Substitutions in a minibinder for an Aliivibrio EAL domain protein

The surface covered by this binder is a largely helical patch on an EAL domain-containing protein from Aliivibrio, with exposed hydrophobic side chains in the middle and polar and charged ones around them. The binder is a helical miniprotein of 64 residues. All structures and binding outcomes here are predictions, with no affinity measurements behind them.

Target sequence: MEDAYFNYQPIIYQGNIRYYEALLRFKDKSIHIEQYVKQVKCKPLFDIDVINHVLSDMKLMCKENTISINISILSLEDSDFIQYAVVNLKNKNIILEITEHDRCECLNTVSMNIVLLRRETGVRFALDDCYKNGMDMLDIPIDIIKVDRAVIFDIENDGNKLKNLENIINEVNIIYKKEIVIEGVENEKQASLLLTLGDFNQQGYFYFKPLDKNVL

Starting binder sequence: MRDFKEELLADEQLQKAFKFFMRQKGVDFDGSMEEILSNPEYEEIYDEFEEEFNELKEEYFEKQ

Predicted structure:
């Protein structure tokens, strides 16, 4: 990952920063980040490299921050990744966010490895875009569900989108008892509307754009 | 913890993983974890879960 660095976007709860999401960036702005990540051949090795970079950044931060790091679900099936994580994430303030782009072969292995990693290191887990990956993912022992910005887009003008979000909240937060992060909050009307549904974590440009590590 | 049933009862996340394991195998269940672990109906699926979980632990921790 030459030319790679990370920006950090706050997750807000009740007006306060709760943690930050590490977002991959390249100095070469011609690189399309999503395409780059999708084309990675060995996701576990890539995710290890990402974690090493973020841990290095965290040593330079002024505060003890909690940082969310995006990983492939393929890494949670990979023995070398698990062994790396047990050693390197012990007592680190890390949330591992499982992204929606890949499919694992065995969810039972992923579920058991999540328990083992949590027990051995104290890390917490988030799942990105739960509705696209199916309801099976709500049954695994993860802590946080990220509600994608596509769910939120234009919600202030669309009662059907509001009803859909209410259904997501009921299933995820009420029935399955998971924390929710609502992504893509772009304006005050959206933020105020979301507060009528409950106190949830929120993320988006209304609050903060991703920040340089030196500000943390 | 040497007794896996005690380990399972003490760890809510491990309980969730066992419940998920049962659902993935098509086994319906009802009741508290204590009730499930006392019920002979679930003994086979429980033994399978314990074996698989312990195999993962041995794989990751015997090399450390």

The binder's helix 2 runs past target Asn108, Asp139 and Pro141, while helix 4 covers target Met112 and Leu116 and reaches Ser79. Binder Glu7 (helix 1) and Asp11 (a loop) form salt bridges with target Arg119. Each mutant is made from, and compared with, the best design so far.

The mutant F20R/F49V/K63T is a much poorer predicted binder. Binder Phe20 lay against target Leu107 and Ile140, and binder Phe49 against target Met112, while position 63 only grazed the surface. The mutant cannot be placed reliably, but trading these rings for a charge and a small side chain plausibly costs hydrophobic packing.

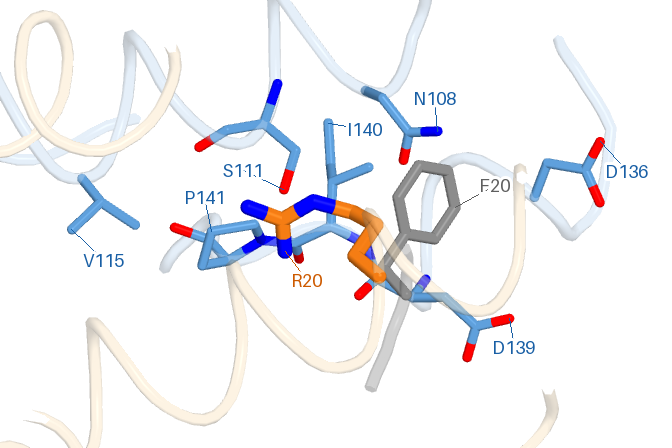
F20R laid onto the earlier pose near target Asn108, Asp139 and Ile140, with the old side chain gray, the new one orange and target residues blue. These views use one predicted model apiece and draw its polar contacts as dashes; the text counts only contacts that most of the models share.

R23E/Y60R/K63L is predicted to impair binding. In helix 2, a salt bridge to target Asp139 becomes a presumably repulsive pairing of acids. Binder Arg60 hydrogen-bonds to the backbone of target Glu77 but gives up most of the tyrosine's packing, and binder Leu63 makes no lasting contact.

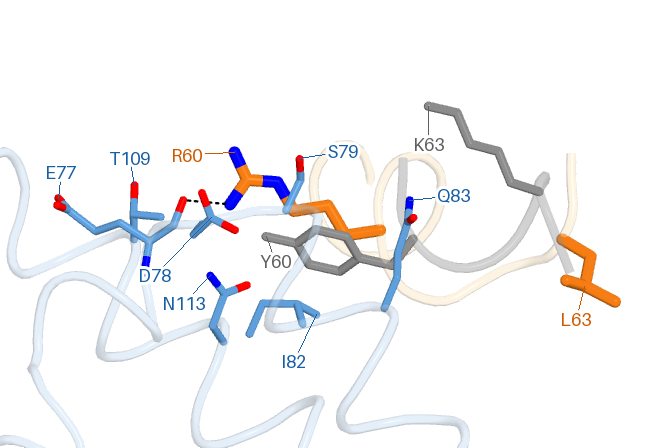
Y60R and K63L with target Glu77, Ser79 and Gln83.

With Q13L/F53I/F61L, predicted affinity is much lower. Binder Leu13 exchanges target Pro141 for Val115. On helix 4, Ile53 keeps target Met112 but loses Val115 and Leu116, and binder Leu61 loses steady contact altogether. The smaller side chains probably cannot cover what the rings did.

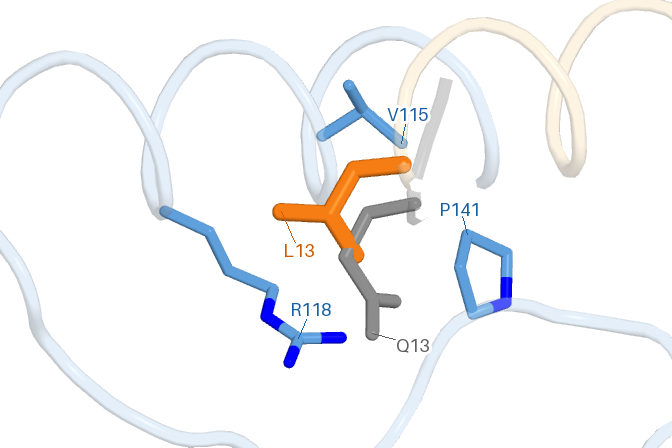
Q13L with target Val115, Arg118 and Pro141.

D11F/Y60F/K63R is strongly disfavored by the calculation. It removes the acid that paired with target Arg119 and the hydroxyl of the tyrosine that hydrogen-bonded to target Asn113. With no trustworthy model of the complex, the cause remains open.

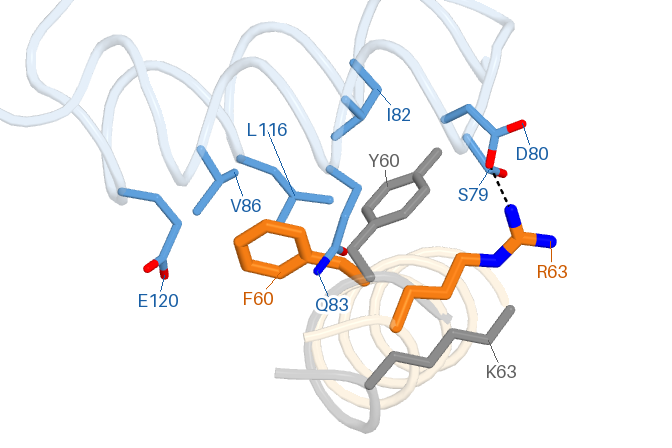
Y60F and K63R with target Ser79, Ile82 and Gln83.

For L14E/F21L/R23F, predicted binding is greatly reduced. These helix 2 positions touched target Val115, Asn108 and Asp139, respectively. The new contacts are uncertain, but an acid beside a valine and the loss of a salt bridge could both be costly.

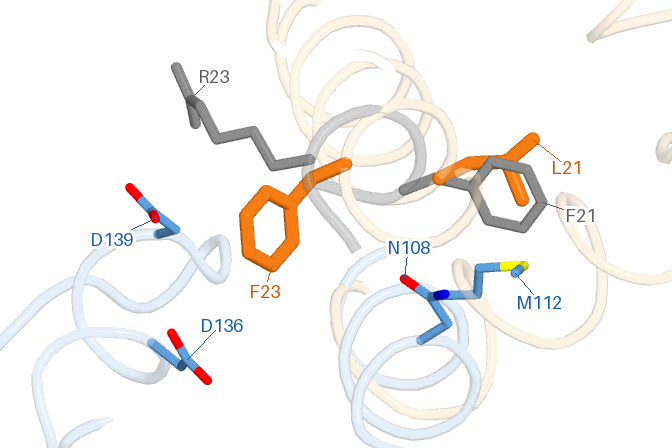
R23F and F21L laid onto the earlier pose near target Asn108, Met112 and Asp139.

E59K/Y60N is a better predicted binder and becomes the best design so far. Position 59 keeps its hydrogen bonds despite the charge reversal, and binder Asn60 hydrogen-bonds to target Ser79 and Gln83. Nearby, binder Leu56 gains target Thr109, and binder Phe61 gains target Ile82 and Leu116. A smaller residue at 60 may let its neighbors settle closer, though the two substitutions cannot be separated.

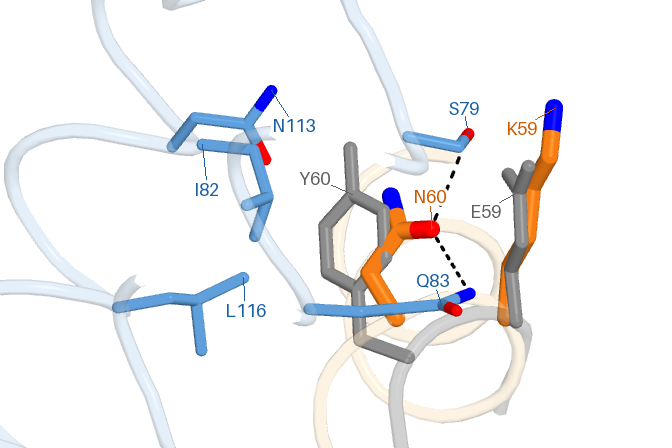
Y60N and E59K with target Ser79, Ile82 and Gln83.

R23K/F53Y leaves predicted binding about the same and is not kept. Lysine preserves the salt bridge to target Asp139. Binder Tyr53 still covers target Met112 and Leu116, trading Val115 for a hydrogen bond to Arg119. Retaining the charge and the ring seems sufficient.

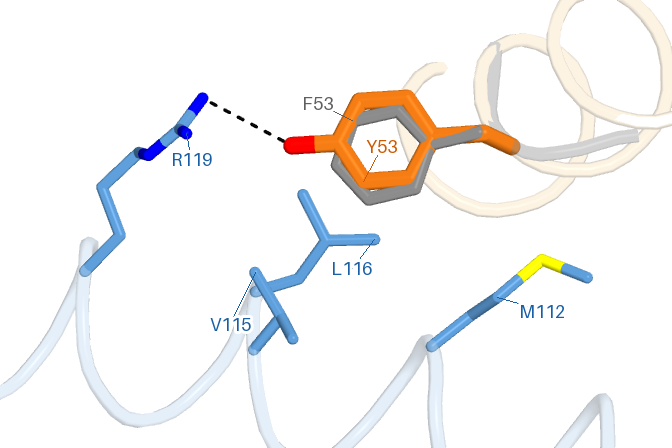
F53Y with target Met112, Val115, Leu116 and Arg119.

L14K/K16P/E52G is predicted to impair binding severely. Binder Lys14 and Gly52 only brush target Val115 and Met112, respectively, and binder Glu7 loses its salt bridge. Although binder Pro16 rests on target Pro141, proline and glycine both tend to destabilize helices, which may add to the damage.

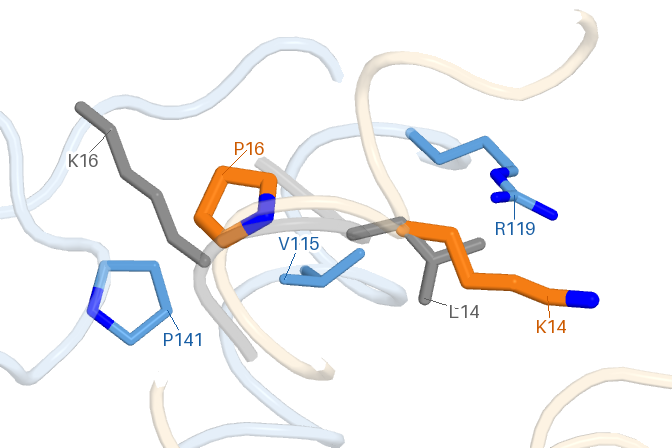
K16P and L14K with target Val115, Arg119 and Pro141.

The calculation favors L14A/R23K/Q24S, and all three substitutions are carried forward. Binder Ser24 hydrogen-bonds to target Asn108, where glutamine merely packed, and binder Lys23 keeps the salt bridge. Alanine at 14 gives up most of the contact with target Val115, a loss the new hydrogen bond may outweigh.

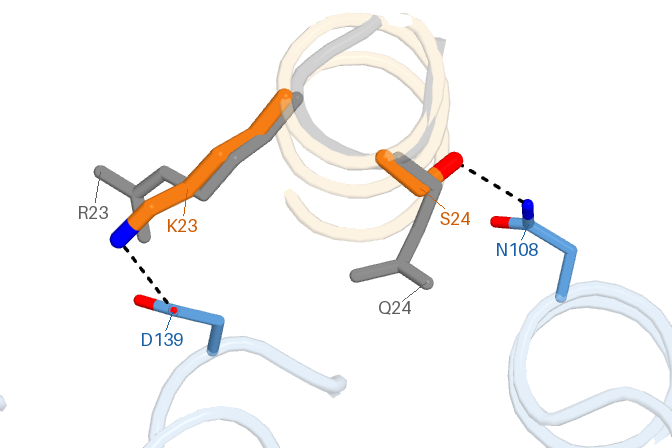
R23K and Q24S with target Asn108 and Asp139.

With R2S/K16Q/S32T, predicted affinity is higher, making this the best design so far. Binder Lys16 sat near the like charge of target Lys178. Glutamine instead hydrogen-bonds to that lysine and to the target backbone at Leu138, Asp139 and Ile140, while binder Gln13 gains a hydrogen bond to target Asp143. Loop positions 2 and 32 make no lasting contact, so K16Q is the likeliest contributor, although it is not tested alone.

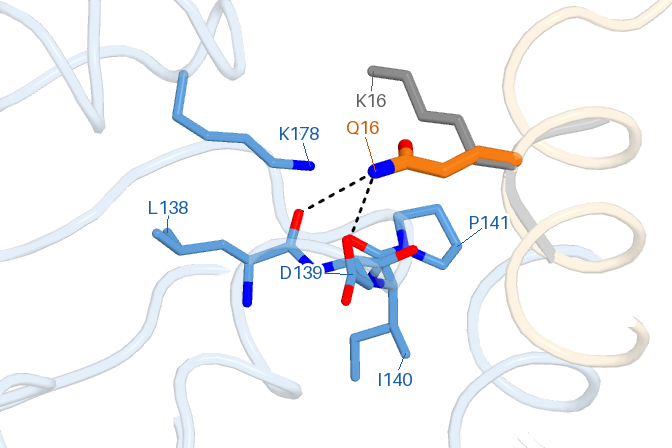
K16Q with target Leu138, Asp139, Ile140 and Lys178.

Predicted binding is essentially unchanged by D28K/N60F, which is not retained. Loop position 28 stays off the interface. Binder Phe60 replaces hydrogen bonds with broader packing that includes target Glu77, Ile82 and Asn113, apparently an even trade. This suggests that phenylalanine at 60 need not explain the earlier D11F/Y60F/K63R result.

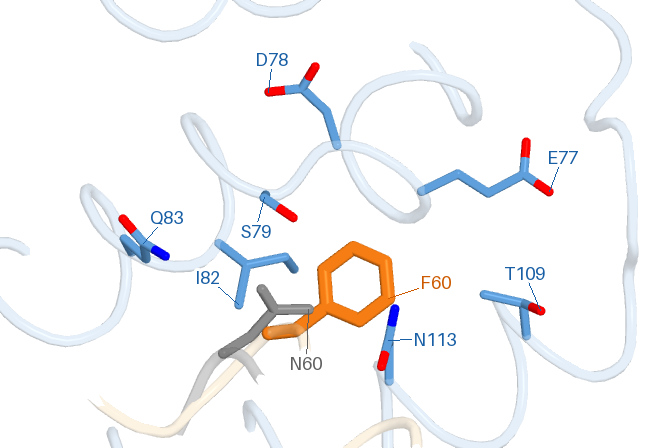
N60F with target Glu77, Ser79, Ile82 and Asn113.

Q16N/K25R/L56F is a far poorer predicted binder. Asparagine has glutamine's amide on a shorter arm, and it evidently falls short of the target backbone and Lys178. Binder Gln13 and Asn60 also lose hydrogen bonds. Binder Phe56 touches the same residues as leucine did, and position 25 remains out of contact.

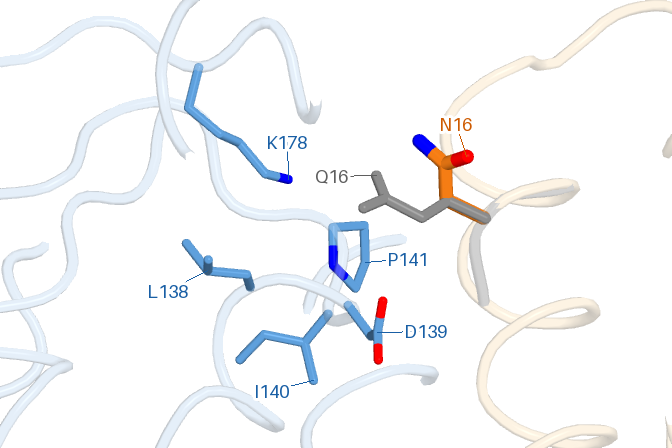
Q16N with target Asp139, Pro141 and Lys178.

Q16E/F20A/E51A lowers predicted affinity. Binder Glu16 gains a salt bridge to target Lys178 but loses the backbone hydrogen bonds, perhaps because a carboxylate cannot donate them. Binder Ala20 scarcely reaches the patch the ring covered, and binder Lys23 loses its salt bridge. Position 51 lies outside the interface.

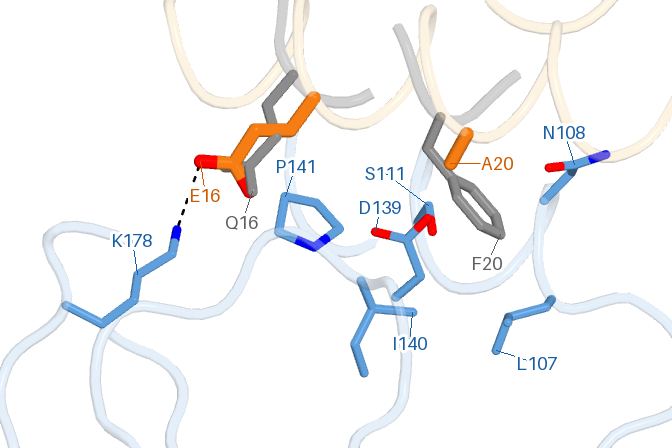
Q16E and F20A with target Leu107, Asp139 and Lys178.

A14D/F20Y is disfavored by the calculation. Binder Asp14 forms salt bridges with target Arg118 and Arg119, and binder Tyr20 keeps the ring's contacts. However, binder Asp11 switches from target Arg119 to Arg118, and binder Gln16 loses its hydrogen bonds to target Asp139 and Ile140. The added charge pairs may not repay this rearrangement.

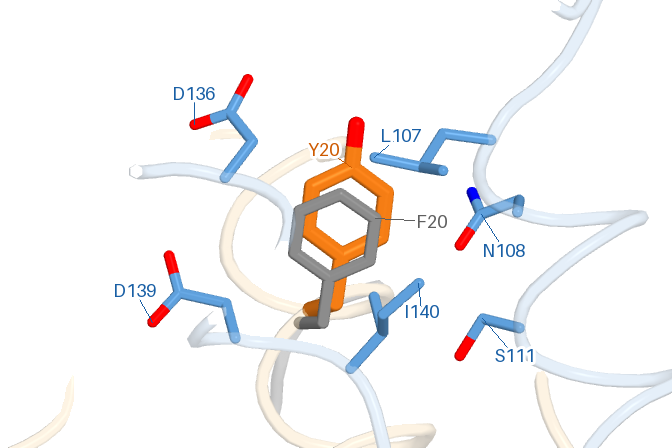
F20Y with target Leu107, Asp136 and Ile140.

For Q16S/F21Q/L56K, predicted binding is sharply reduced. The short binder Ser16 holds only the backbone of target Asp139, and binder Gln21 loses target Met112. Binder Lys56 still lies on target Thr109 and Met112, but its charge probably suits the hydrophobic methionine poorly.

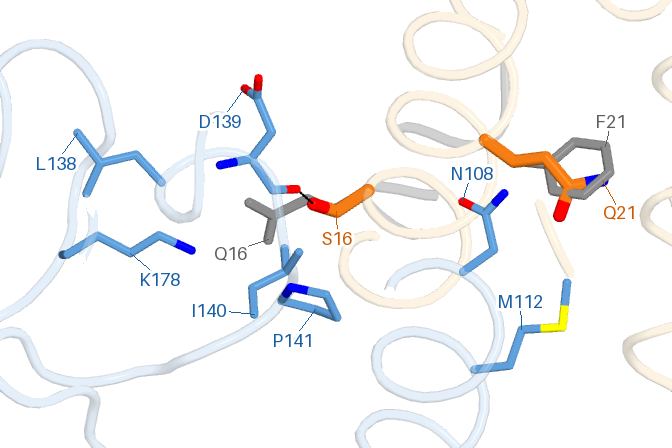
Q16S and F21Q with target Asn108, Met112 and Asp139.

E52Q/L56F/F61L has much lower predicted affinity. Positions 52 and 56 on helix 4 keep their partners, whereas binder Leu61 loses target Ile82, Leu116 and Leu117. As in the earlier mutant containing F61L, leucine appears too small for this site, though the other substitutions may contribute.

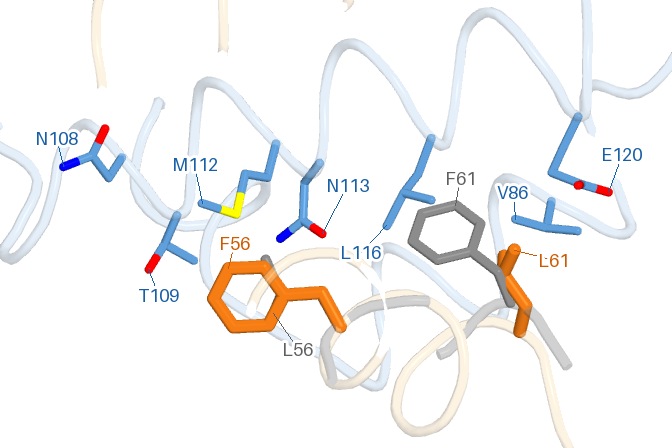
F61L and L56F with target Val86, Met112 and Leu116.

E7A/L56F is predicted to impair binding. Alanine gives up the salt bridge and most of the packing with target Arg119, a plausible cause. Binder Phe56 again retains target Thr109 and Met112, so its contacts do not reveal whether the extra bulk matters.

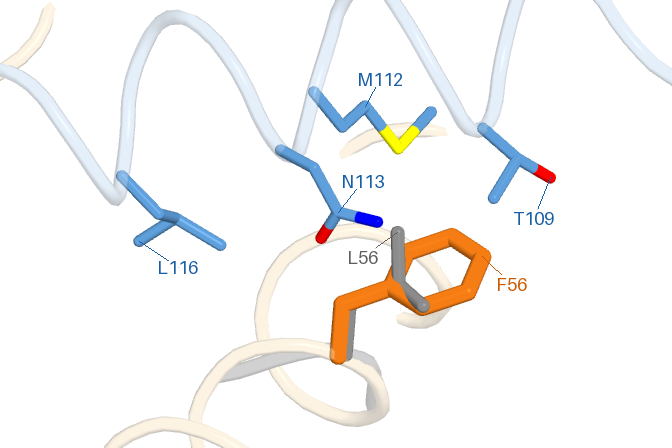
L56F with target Thr109, Met112 and Leu116.

The best design overall carries R2S/L14A/K16Q/R23K/Q24S/S32T/E59K/Y60N. It is a far better predicted binder than the starting design, with a confidently modelled interface.

Final binder sequence: MSDFKEELLADEQAQQAFKFFMKSKGVDFDGTMEEILSNPEYEEIYDEFEEEFNELKEKNFEKQ

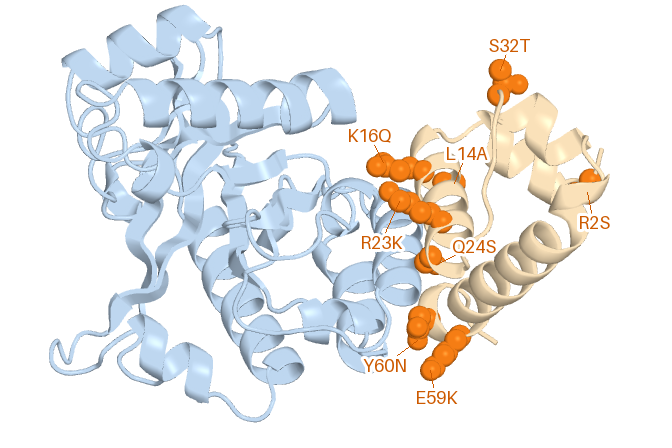
The whole final complex, with the target pale blue, the binder pale orange and side chains that differ from the start as orange spheres.

On this target, the predictions favor hydrophobic cover bordered by well-fitted polar groups, although each position's role is inferred from combined substitutions. Binder positions 20, 53 and 61 appear to need aromatic rings, with Phe21, Phe49 and Leu56 completing the cover over target Met112. Glutamine at 16 has the reach and hydrogen-bonding groups for the target backbone around Asp139. Acids at 7 and 11 complement target Arg119, a positive charge at 23 complements target Asp139, and serine at 24 suits target Asn108. Position 60 accepts either asparagine's hydrogen bonds or phenylalanine's packing. The predictions argue against shrinking the rings, placing a charge at 14, replacing Leu56 with phenylalanine or lysine, shortening or charging Gln16, and putting proline or glycine into the contacting helices.